Nanobody variants against a phosphatase-like domain

The target is a beta-lactamase hydrolase-like protein phosphatase-like domain-containing protein from Alphaproteobacteria.

Its sequence is: MDIREVTPGFAVSPQIAPGDMKTLADKGYVAVVCNRPDGEEPGQPPLEDLRAAATQAGLAFHHIPVAGGAFPDAAIAAFAAVRRGTQGPLIAYCRTGTRSITLETLANPAARSADERLRDAKAAGYDLSALAPRLGG

The binder is a nanobody, which starts as: QGQLVESGGGLVQPGGSLRLSCADAGDTSSTNYMAWYRQAPGKERELVARIFSSGNIGYADFVKGRFTISRDNAKSTLYLQMNSLKPEDTAMYYCARLVLTPGATLYWGQGTRVTVSA

The predicted pose of the binder on its target:
């Protein structure tokens, strides 16, 4: 399991398995966000297996799917609302983590500058410099 | 789900003020987020201000200090006080409400037009 911390209390990851939910709970996470459409690739764990495993581990589970390089207003708003409504560490995942950290950067729940958000993403292993025009910088 | 109805738009001179209202006649108990967005001709819709169910507030960089978002829960009404208006603020202004469950849905009003004449 490849956990990429972005800011205190927020991390992203590539695809996780149902068995990873107990490990996340043991590490102190309280919520998981899936940013990947169900059935996107062969061999992808079914969404409901991930949700059930999260529930069994005592984790909140949210599904905010995005695909095709598109980030609709509803997904950005939902991501912000989940982040602001969660008391404790949260991890978001997709196939590689890129969509998840892009949603965090666009949603800006921590109210950080464009430069800070791009630096936080880079430090976590994601180059989001192409987003700079959308971030006002 | 109820209708979001915006009002308070109109024609105003630069430097003027307007107060937008958004009446929400639906059941608001599941609301996680309310916001004002705007769309100028030929531009993408953009967030102006947001208020979370917790009471936390955020503003886009371009409007901070000039606009104030507020909510009257007793009247189920969202407000946007706009001061020091500029021609660049000319746009259709939309109220939006986010409900996360069962699936995240952003409900939109029909919009109210704000025109700031040069």
């Amino acid at each position: 399991m490849d956990i990429r911390e972005v800011t205190p209390g927020f991390a992203v990851s590539p695809q996780i398995a149902p068995g990873d939910m107990k490990t996340l709970a043991d590490k102190g996470y309280v919520a998981v966000v899936c940013n990947r459409p169900d059935g996107e690739e062969p061999g992808q764990p079914p969404l409901e297996d991930l949700r059930a495993a999260a529930t069994q581990a005592g984790l909140a589970f949210h599904h905010i799917p995005v695909a095709g390089g598109a980030f609709p207003d509803a997904a950005i708003a939902a991501f912000a609302a989940v982040r602001r409504g969660t008391q404790g560490p949260l991890i978001a995942y997709c196939r590689t983590g890129t969509r998840s950290i892009t949603l965090e950067t666009l949603a800006n729940p921590a109210a950080r500058s464009a430069d800070e958000r791009l630096r936080d993403a880079k430090a976590a292993g994601y180059d989001l410099s192409a987003l700079a025009p959308r971030l006002g910088g | 789900q109820g209708q979001l109805v915006e009002s308070g738009g109109g024609l105003v001179q630069p430097g003027g003020s307007l107060r937008l209202s958004c009446a929400d006649a639906g059941d608001t108990s599941s609301t996680n987020y309310m916001a004002w967005y705007r769309q100028a001709p030929g531009k993408e819709r953009e967030l102006v201000a947001r208020i979370f169910s917790s009471g936390n507030i955020g503003y886009a960089d371009f409007v901070k200090g000039r606009f104030t978002i507020s909510r009257d829960n007793a009247k189920s009404t969202l407000y946007l006080q706009m001061n020091s208006l500029k021609p660049e603020d000319t746009a259709m202004y939309y109220c939006a409400r986010l409900v996360l469950t069962p699936g995240a849905t952003l409900y939109w009003g029909q919009g109210t037009r704000v025109t700031v004449s040069a």

Numbering runs sequentially along each chain, without an antibody scheme. The site on the target is mostly helical and rich in alanine: Asp73, Ala74, Ala77, Ala78, Ala80, Ala81, Val82, Arg84 and Ala107, with Asn108, Pro109 and Gly136 in loops. Every structure and binding effect described here is predicted by computation, not measured.

The starting nanobody is our first working design. It meets the site through Tyr33 in CDR1, Tyr37 in the framework, Arg50, Phe52 and Asn56 in CDR2, and Leu98, Leu100 and Leu106 in CDR3.

The first design combines Tyr33Phe, Leu100Lys and Leu106Phe, and predicted binding is greatly reduced. In the working design, Tyr33 rests on the target's Ala77 and Ala81, Leu100 on its Ala78 and Val82, and Leu106 on its Asp73 and Ala74. The variant has no reliable pose. A lysine charge would probably sit poorly on that nonpolar patch, but any of the substitutions could contribute.

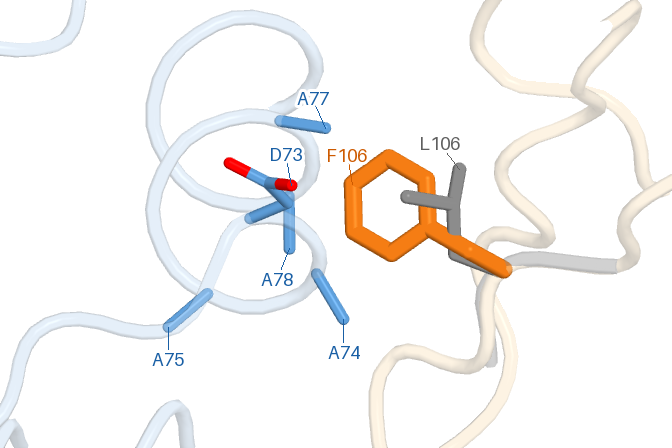
Leu106Phe is laid onto the earlier pose near target Asp73, Ala74 and Ala77, with the old side chain gray, the new one orange and target residues blue. Here and below, any dashes link polar atoms that lie close in one sampled model; the text follows the consensus of the predictions, so the two can differ.

With Tyr33Trp, Leu98Phe and Ala104Asp, predicted binding is again much reduced, and the nanobody cannot be placed with confidence. Between them, binder Tyr33 and Leu98 cover target Ala77, Ala78 and Ala81, while Ala104 in CDR3 grazes target Ala78. Larger rings may crowd the helix, and an aspartate would find nothing to pair with on an alanine side chain.

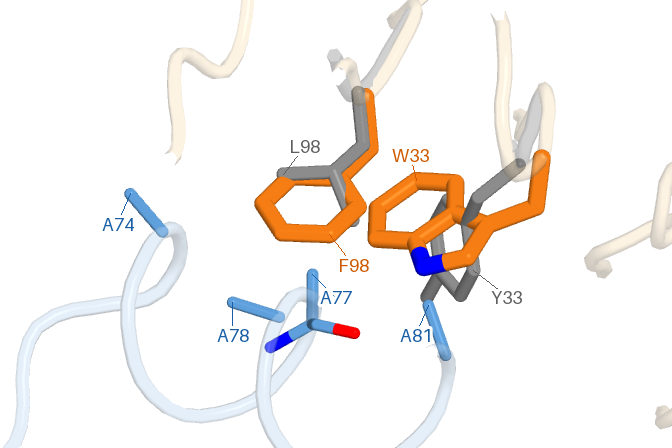
Leu98Phe and Tyr33Trp are laid onto the earlier pose beside target Ala74, Ala77, Ala78 and Ala81.

Ser54Asn, Asn56Ser and Gly58Asn, all in CDR2, greatly improve predicted binding. Beforehand, binder Asn56 hydrogen-bonds to target Arg84 and lies against it, while positions 54 and 58 make no lasting contact. Afterwards, Ser56 keeps the hydrogen bond without the packing, Asn58 also bonds to the arginine, and Asn54 brushes it. A fuller polar surround for this charged side chain is a plausible cause, though the credit belongs to the set. This becomes the working design.

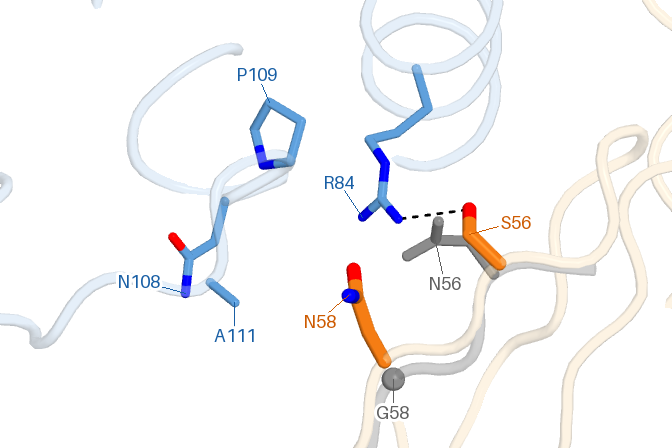
Asn56Ser and Gly58Asn appear with target Arg84, Asn108, Pro109 and Ala111.

Next come Ser30Arg, Asn58Asp and Leu98Pro, and predicted binding is sharply reduced. In the working design, Ser30 in CDR1 has no stable contact, Asn58 bonds to target Arg84, and Leu98 lies on target Ala77 and Ala78. Proline would give up the leucine's reach and might distort the base of CDR3, but no dependable pose emerges and the effects cannot be separated.

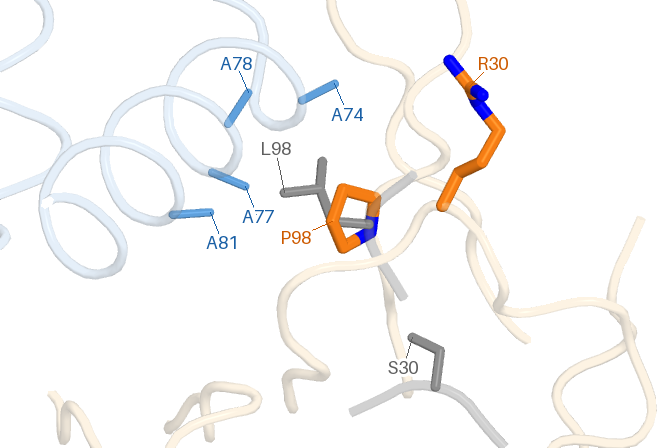
Leu98Pro and Ser30Arg are overlaid on the earlier pose with target Ala74, Ala77, Ala78 and Ala81.

Phe52Leu, on its own, greatly reduces predicted binding. The phenylalanine spans target Ala80, Ala81 and Arg84, and with leucine the model finds no convincing placement. Since both residues are hydrophobic, the ring's breadth and flatness probably matter here.

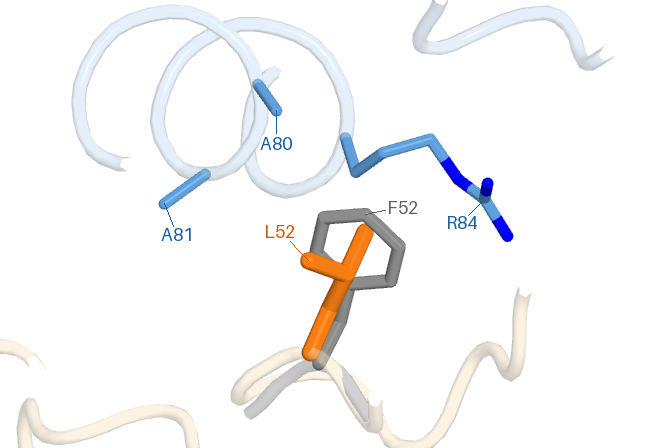
Phe52Leu is laid onto the earlier pose against target Ala80, Ala81 and Arg84.

For Tyr33Phe, Asn58Tyr and Leu98Ile together, predicted binding is strongly reduced. These positions leave the alanine patch and target Arg84 as the nanobody takes a different pose. Phe33 now meets the target's Gly88 and Pro89, Tyr58 its Gly58, and Ile98 its Gly28 and Pro89. I read this as loss of the original fit, with no single substitution clearly responsible.

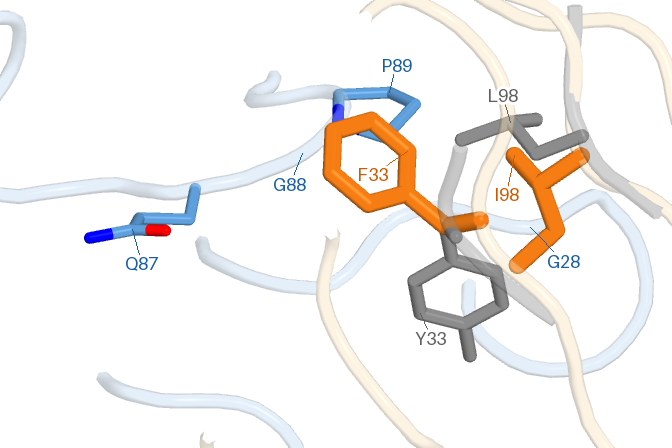
Tyr33Phe and Leu98Ile are shown near target Gly28, Gly88 and Pro89, with the old binder laid onto the new pose.

The CDR1 substitution Thr28Ile reduces predicted binding. Neither threonine nor isoleucine makes a persistent contact with the target, so the contacts do not explain this result.

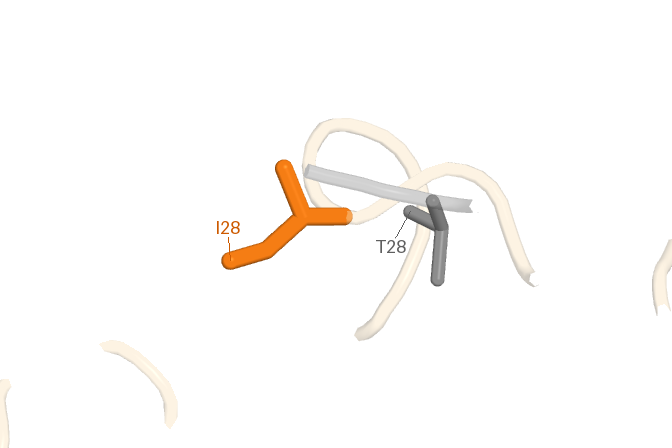
Thr28Ile is shown with the old binder laid onto the new pose and no target residue near enough to draw.

When Tyr33Phe and Leu100Lys are joined by Leu106Ile, predicted binding is greatly reduced. The working design has Tyr33 on the target's Ala77 and Ala81, Leu100 on its Ala78, and Leu106 on its Asp73, Ala74 and Ala77, whereas the variant has no trustworthy pose. The pair shared with the first design comes under suspicion, though position 106 changes both times too.

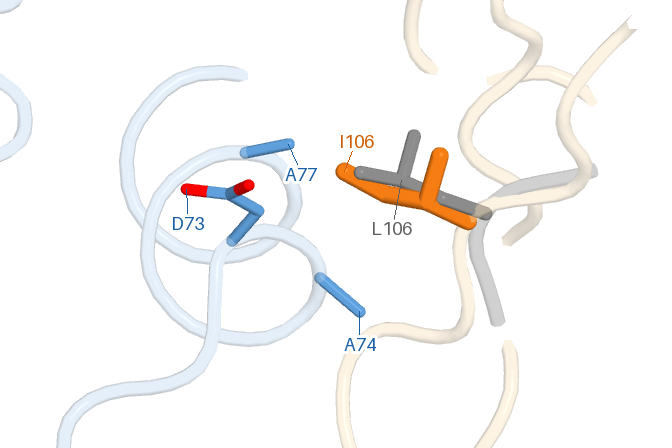
Leu106Ile is overlaid on the earlier pose beside target Asp73, Ala74 and Ala77.

Tyr33Asn, Ser56Thr and Leu98Met leave predicted binding much reduced and the placement uncertain. Asparagine is unlikely to cover target Ala77 and Ala81 as the tyrosine ring does. Threonine retains a hydroxyl that could serve target Arg84, and methionine stays nonpolar for target Ala77 and Ala78, but their altered shapes may also carry a cost.

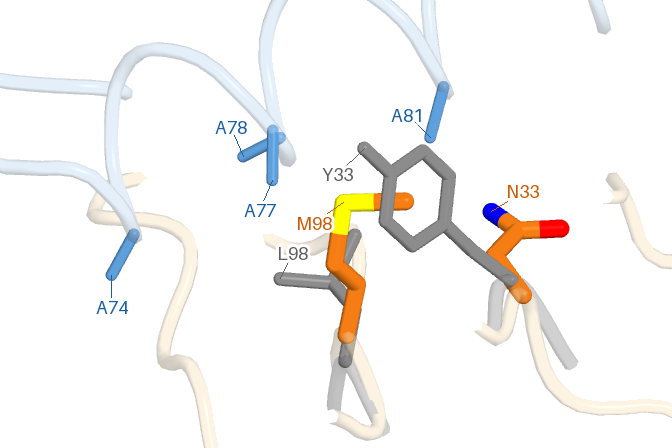
Leu98Met and Tyr33Asn are laid onto the earlier pose with target Ala74, Ala77, Ala78 and Ala81.

In the design carrying Ser56Asn, Asn58Phe and Leu98Met, predicted binding is reduced. The pose changes, and positions 56 and 58 lose their hydrogen bonds to target Arg84. Binder Asn56 has no regular partner, Phe58 lies on target Ala57 and Gly58, and Met98 trades the helical alanines for target Pro89. A phenylalanine side chain cannot make asparagine's hydrogen bond, which may encourage the move.

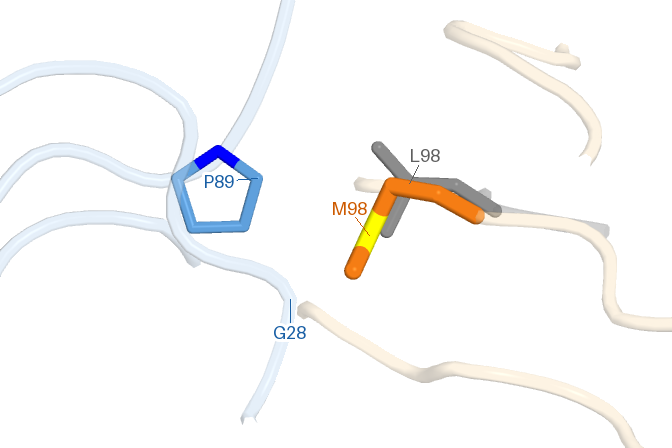
Leu98Met appears near target Gly28 and Pro89, with the old binder laid onto the new pose.

Leu106Tyr alone reduces predicted binding severely. The leucine fits against target Asp73, Ala74 and Ala77, and the tyrosine variant cannot be positioned reliably. The likely reading is that a long, rigid ring with a polar tip does not fit this space.

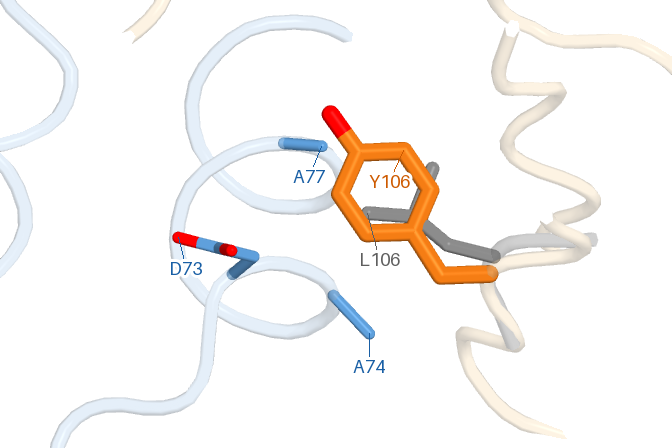
Leu106Tyr is laid onto the earlier pose next to target Asp73, Ala74 and Ala77.

Combining Tyr33Trp, Arg50Phe and Asn54Asp gives greatly reduced predicted binding and no secure pose. Binder Arg50 normally hydrogen-bonds to the backbone of target Ala107 and Asn108, which a phenyl ring cannot do. The design also adds bulk over target Ala77 and Ala81 and alters a glancing contact with target Arg84, so the cause remains mixed.

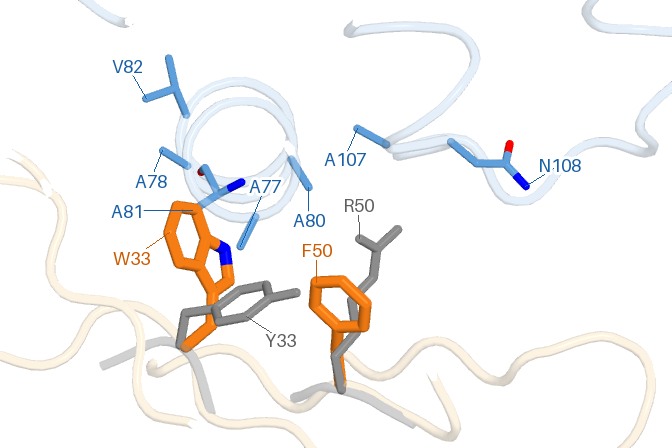
Arg50Phe and Tyr33Trp are overlaid on the earlier pose among target residues including Ala77, Ala81, Ala107 and Asn108.

With Arg50Asn as the only substitution, predicted binding is greatly reduced. The bonds to the backbone of target Ala107 and Asn108 disappear, and no stable contact replaces them. Asparagine can donate hydrogen bonds, but it is probably too short to deliver them here.

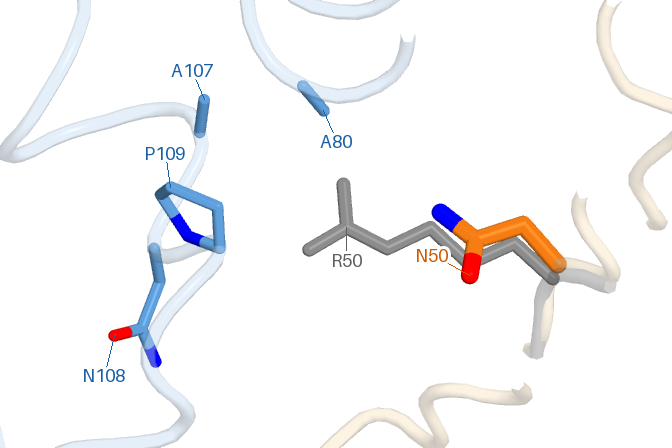
Arg50Asn is shown with target Ala80, Ala107, Asn108 and Pro109.

Asn32Asp, in CDR1, strongly reduces predicted binding. The asparagine has no consistent target contact, while the aspartate just reaches target Ala81, on which binder Leu100 now also rests. A charge beside a nonpolar surface could be unfavorable, but these small changes do not account for so large a loss.

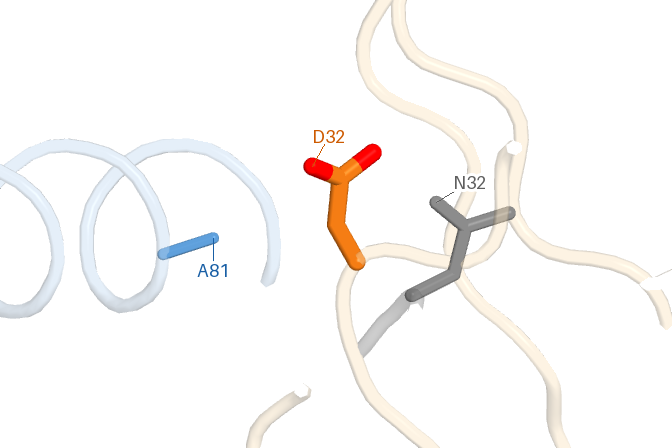
Asn32Asp appears beside target Ala81.

Back in CDR2, Arg50Gln leaves predicted binding greatly reduced. Glutamine is longer than asparagine, yet there is no credible pose in which it takes over the bonds to target Ala107 and Asn108. Arginine's reach, its charged guanidinium group, or both seem to be needed.

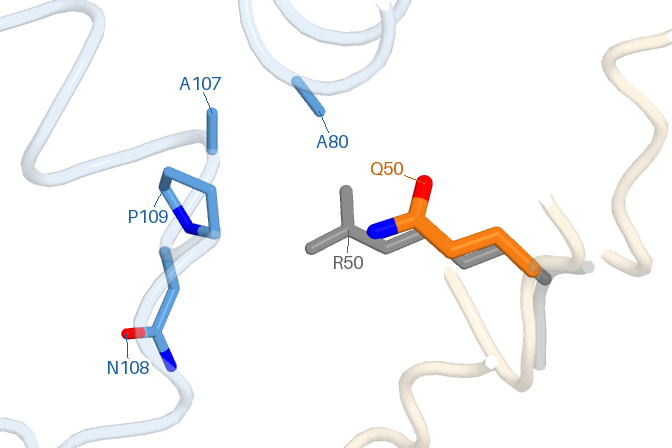
Arg50Gln is drawn with target Ala80, Ala107, Asn108 and Pro109.

Asn58Asp by itself improves predicted binding. The hydrogen bond to target Arg84 becomes a salt bridge, from a side chain of almost the same size. Binder Arg50 now lies close to that arginine as well, a like-charge approach that the carboxylate may help offset. The earlier loss with Asn58Asp therefore probably comes from its companions, Ser30Arg, Leu98Pro or both. Asp58 is carried into the working design.

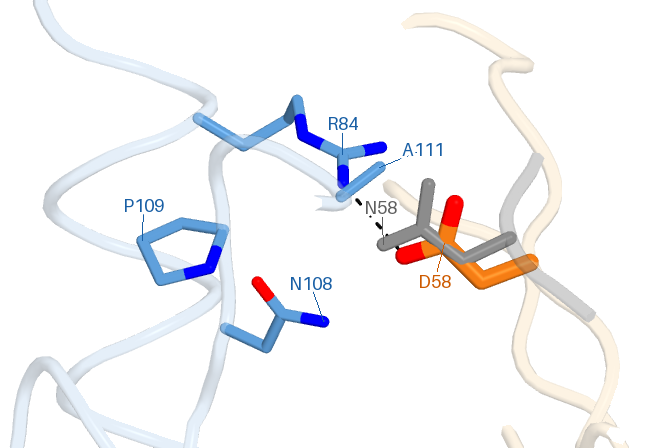
Asn58Asp is shown with target Arg84, Asn108, Pro109 and Ala111.

After Phe52Pro, Ser56Ile and Leu98Val, predicted binding is sharply reduced. In a different pose, these positions abandon the target's helical alanines and Arg84. Pro52 skims target Gln87, Ile56 makes a backbone hydrogen bond to it, and Val98 sits on target Gly28 and Pro89. Removing a ring, a hydroxyl and some aliphatic reach together probably leaves too little to hold the original site.

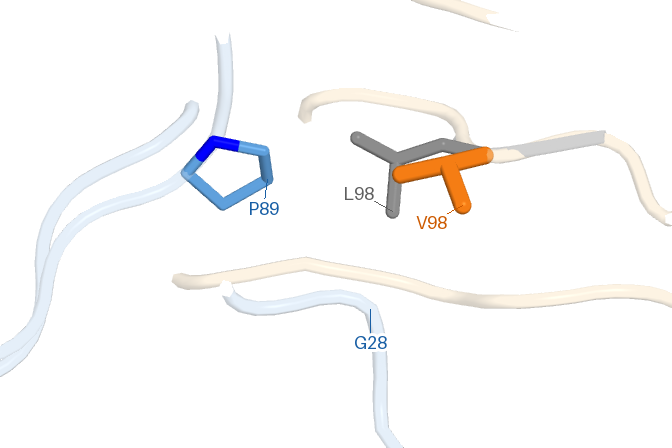
Leu98Val appears near target Gly28 and Pro89, with the old binder laid onto the new pose.

Phe52Glu, Asp58Glu and Leu98Val greatly reduce predicted binding, and the pose is unresolved. Glutamate at 52 puts a charge where the ring covered target Ala80, Ala81 and Arg84. Glutamate at 58 keeps the salt bridge's charge but lengthens its stem, and valine offers less reach toward target Ala77 and Ala78. Loss of the ring would fit the Phe52Leu result, though it is not isolated here.

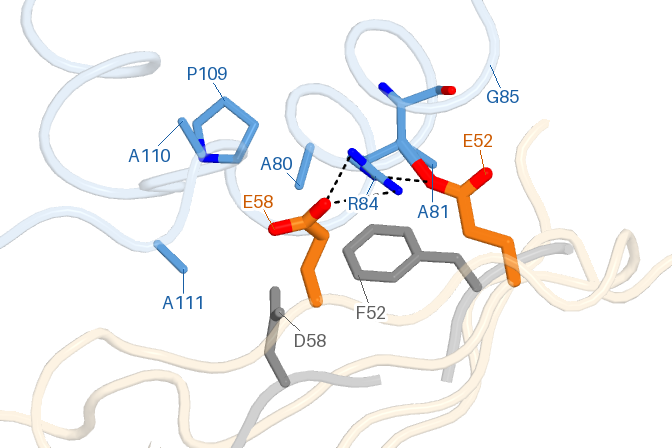
Phe52Glu and Asp58Glu are drawn with target residues including Ala80, Ala81, Arg84 and Pro109.

The best design overall carries Ser54Asn, Asn56Ser and Gly58Asp relative to the start. Its predicted binding is greatly improved over the starting nanobody, and its interface is modelled with confidence.

Its sequence is: QGQLVESGGGLVQPGGSLRLSCADAGDTSSTNYMAWYRQAPGKERELVARIFSNGSIDYADFVKGRFTISRDNAKSTLYLQMNSLKPEDTAMYYCARLVLTPGATLYWGQGTRVTVSA

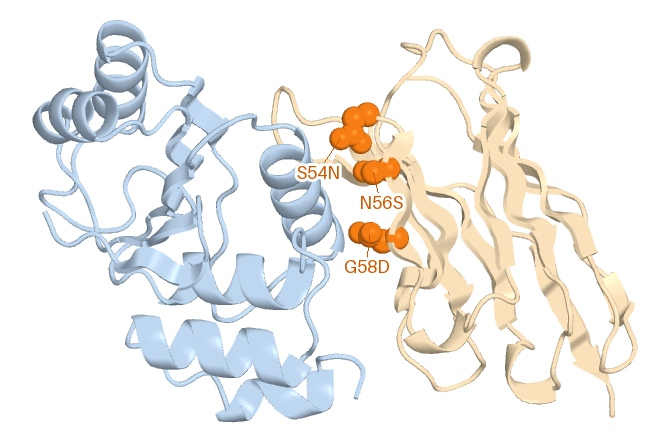
The whole final complex is shown with the target pale blue, the binder pale orange and the side chains that differ from the start as orange spheres.

For this target, the predictions favor close nonpolar packing over the alanine-rich helix, supplied by binder Tyr33, Phe52, Leu98, Leu100 and Leu106, with Tyr37 against target Asp73. Single substitutions support an aromatic ring at 52 and leucine over tyrosine at 106. The case for keeping positions 33, 98 and 100 rests only on combined changes, and position 37 is untested.

On the polar side, they favor arginine at binder position 50 to reach the backbone of target Ala107 and Asn108, and small oxygen-bearing partners for target Arg84: serine at 56 and, with more direct support, aspartate at 58. They argue against shortening binder Arg50 and against combinations that add bulk or charge over the alanines. Even binder Thr28 and Asn32, which make no lasting contact, deserve caution, since the substitution tried at each reduces predicted binding.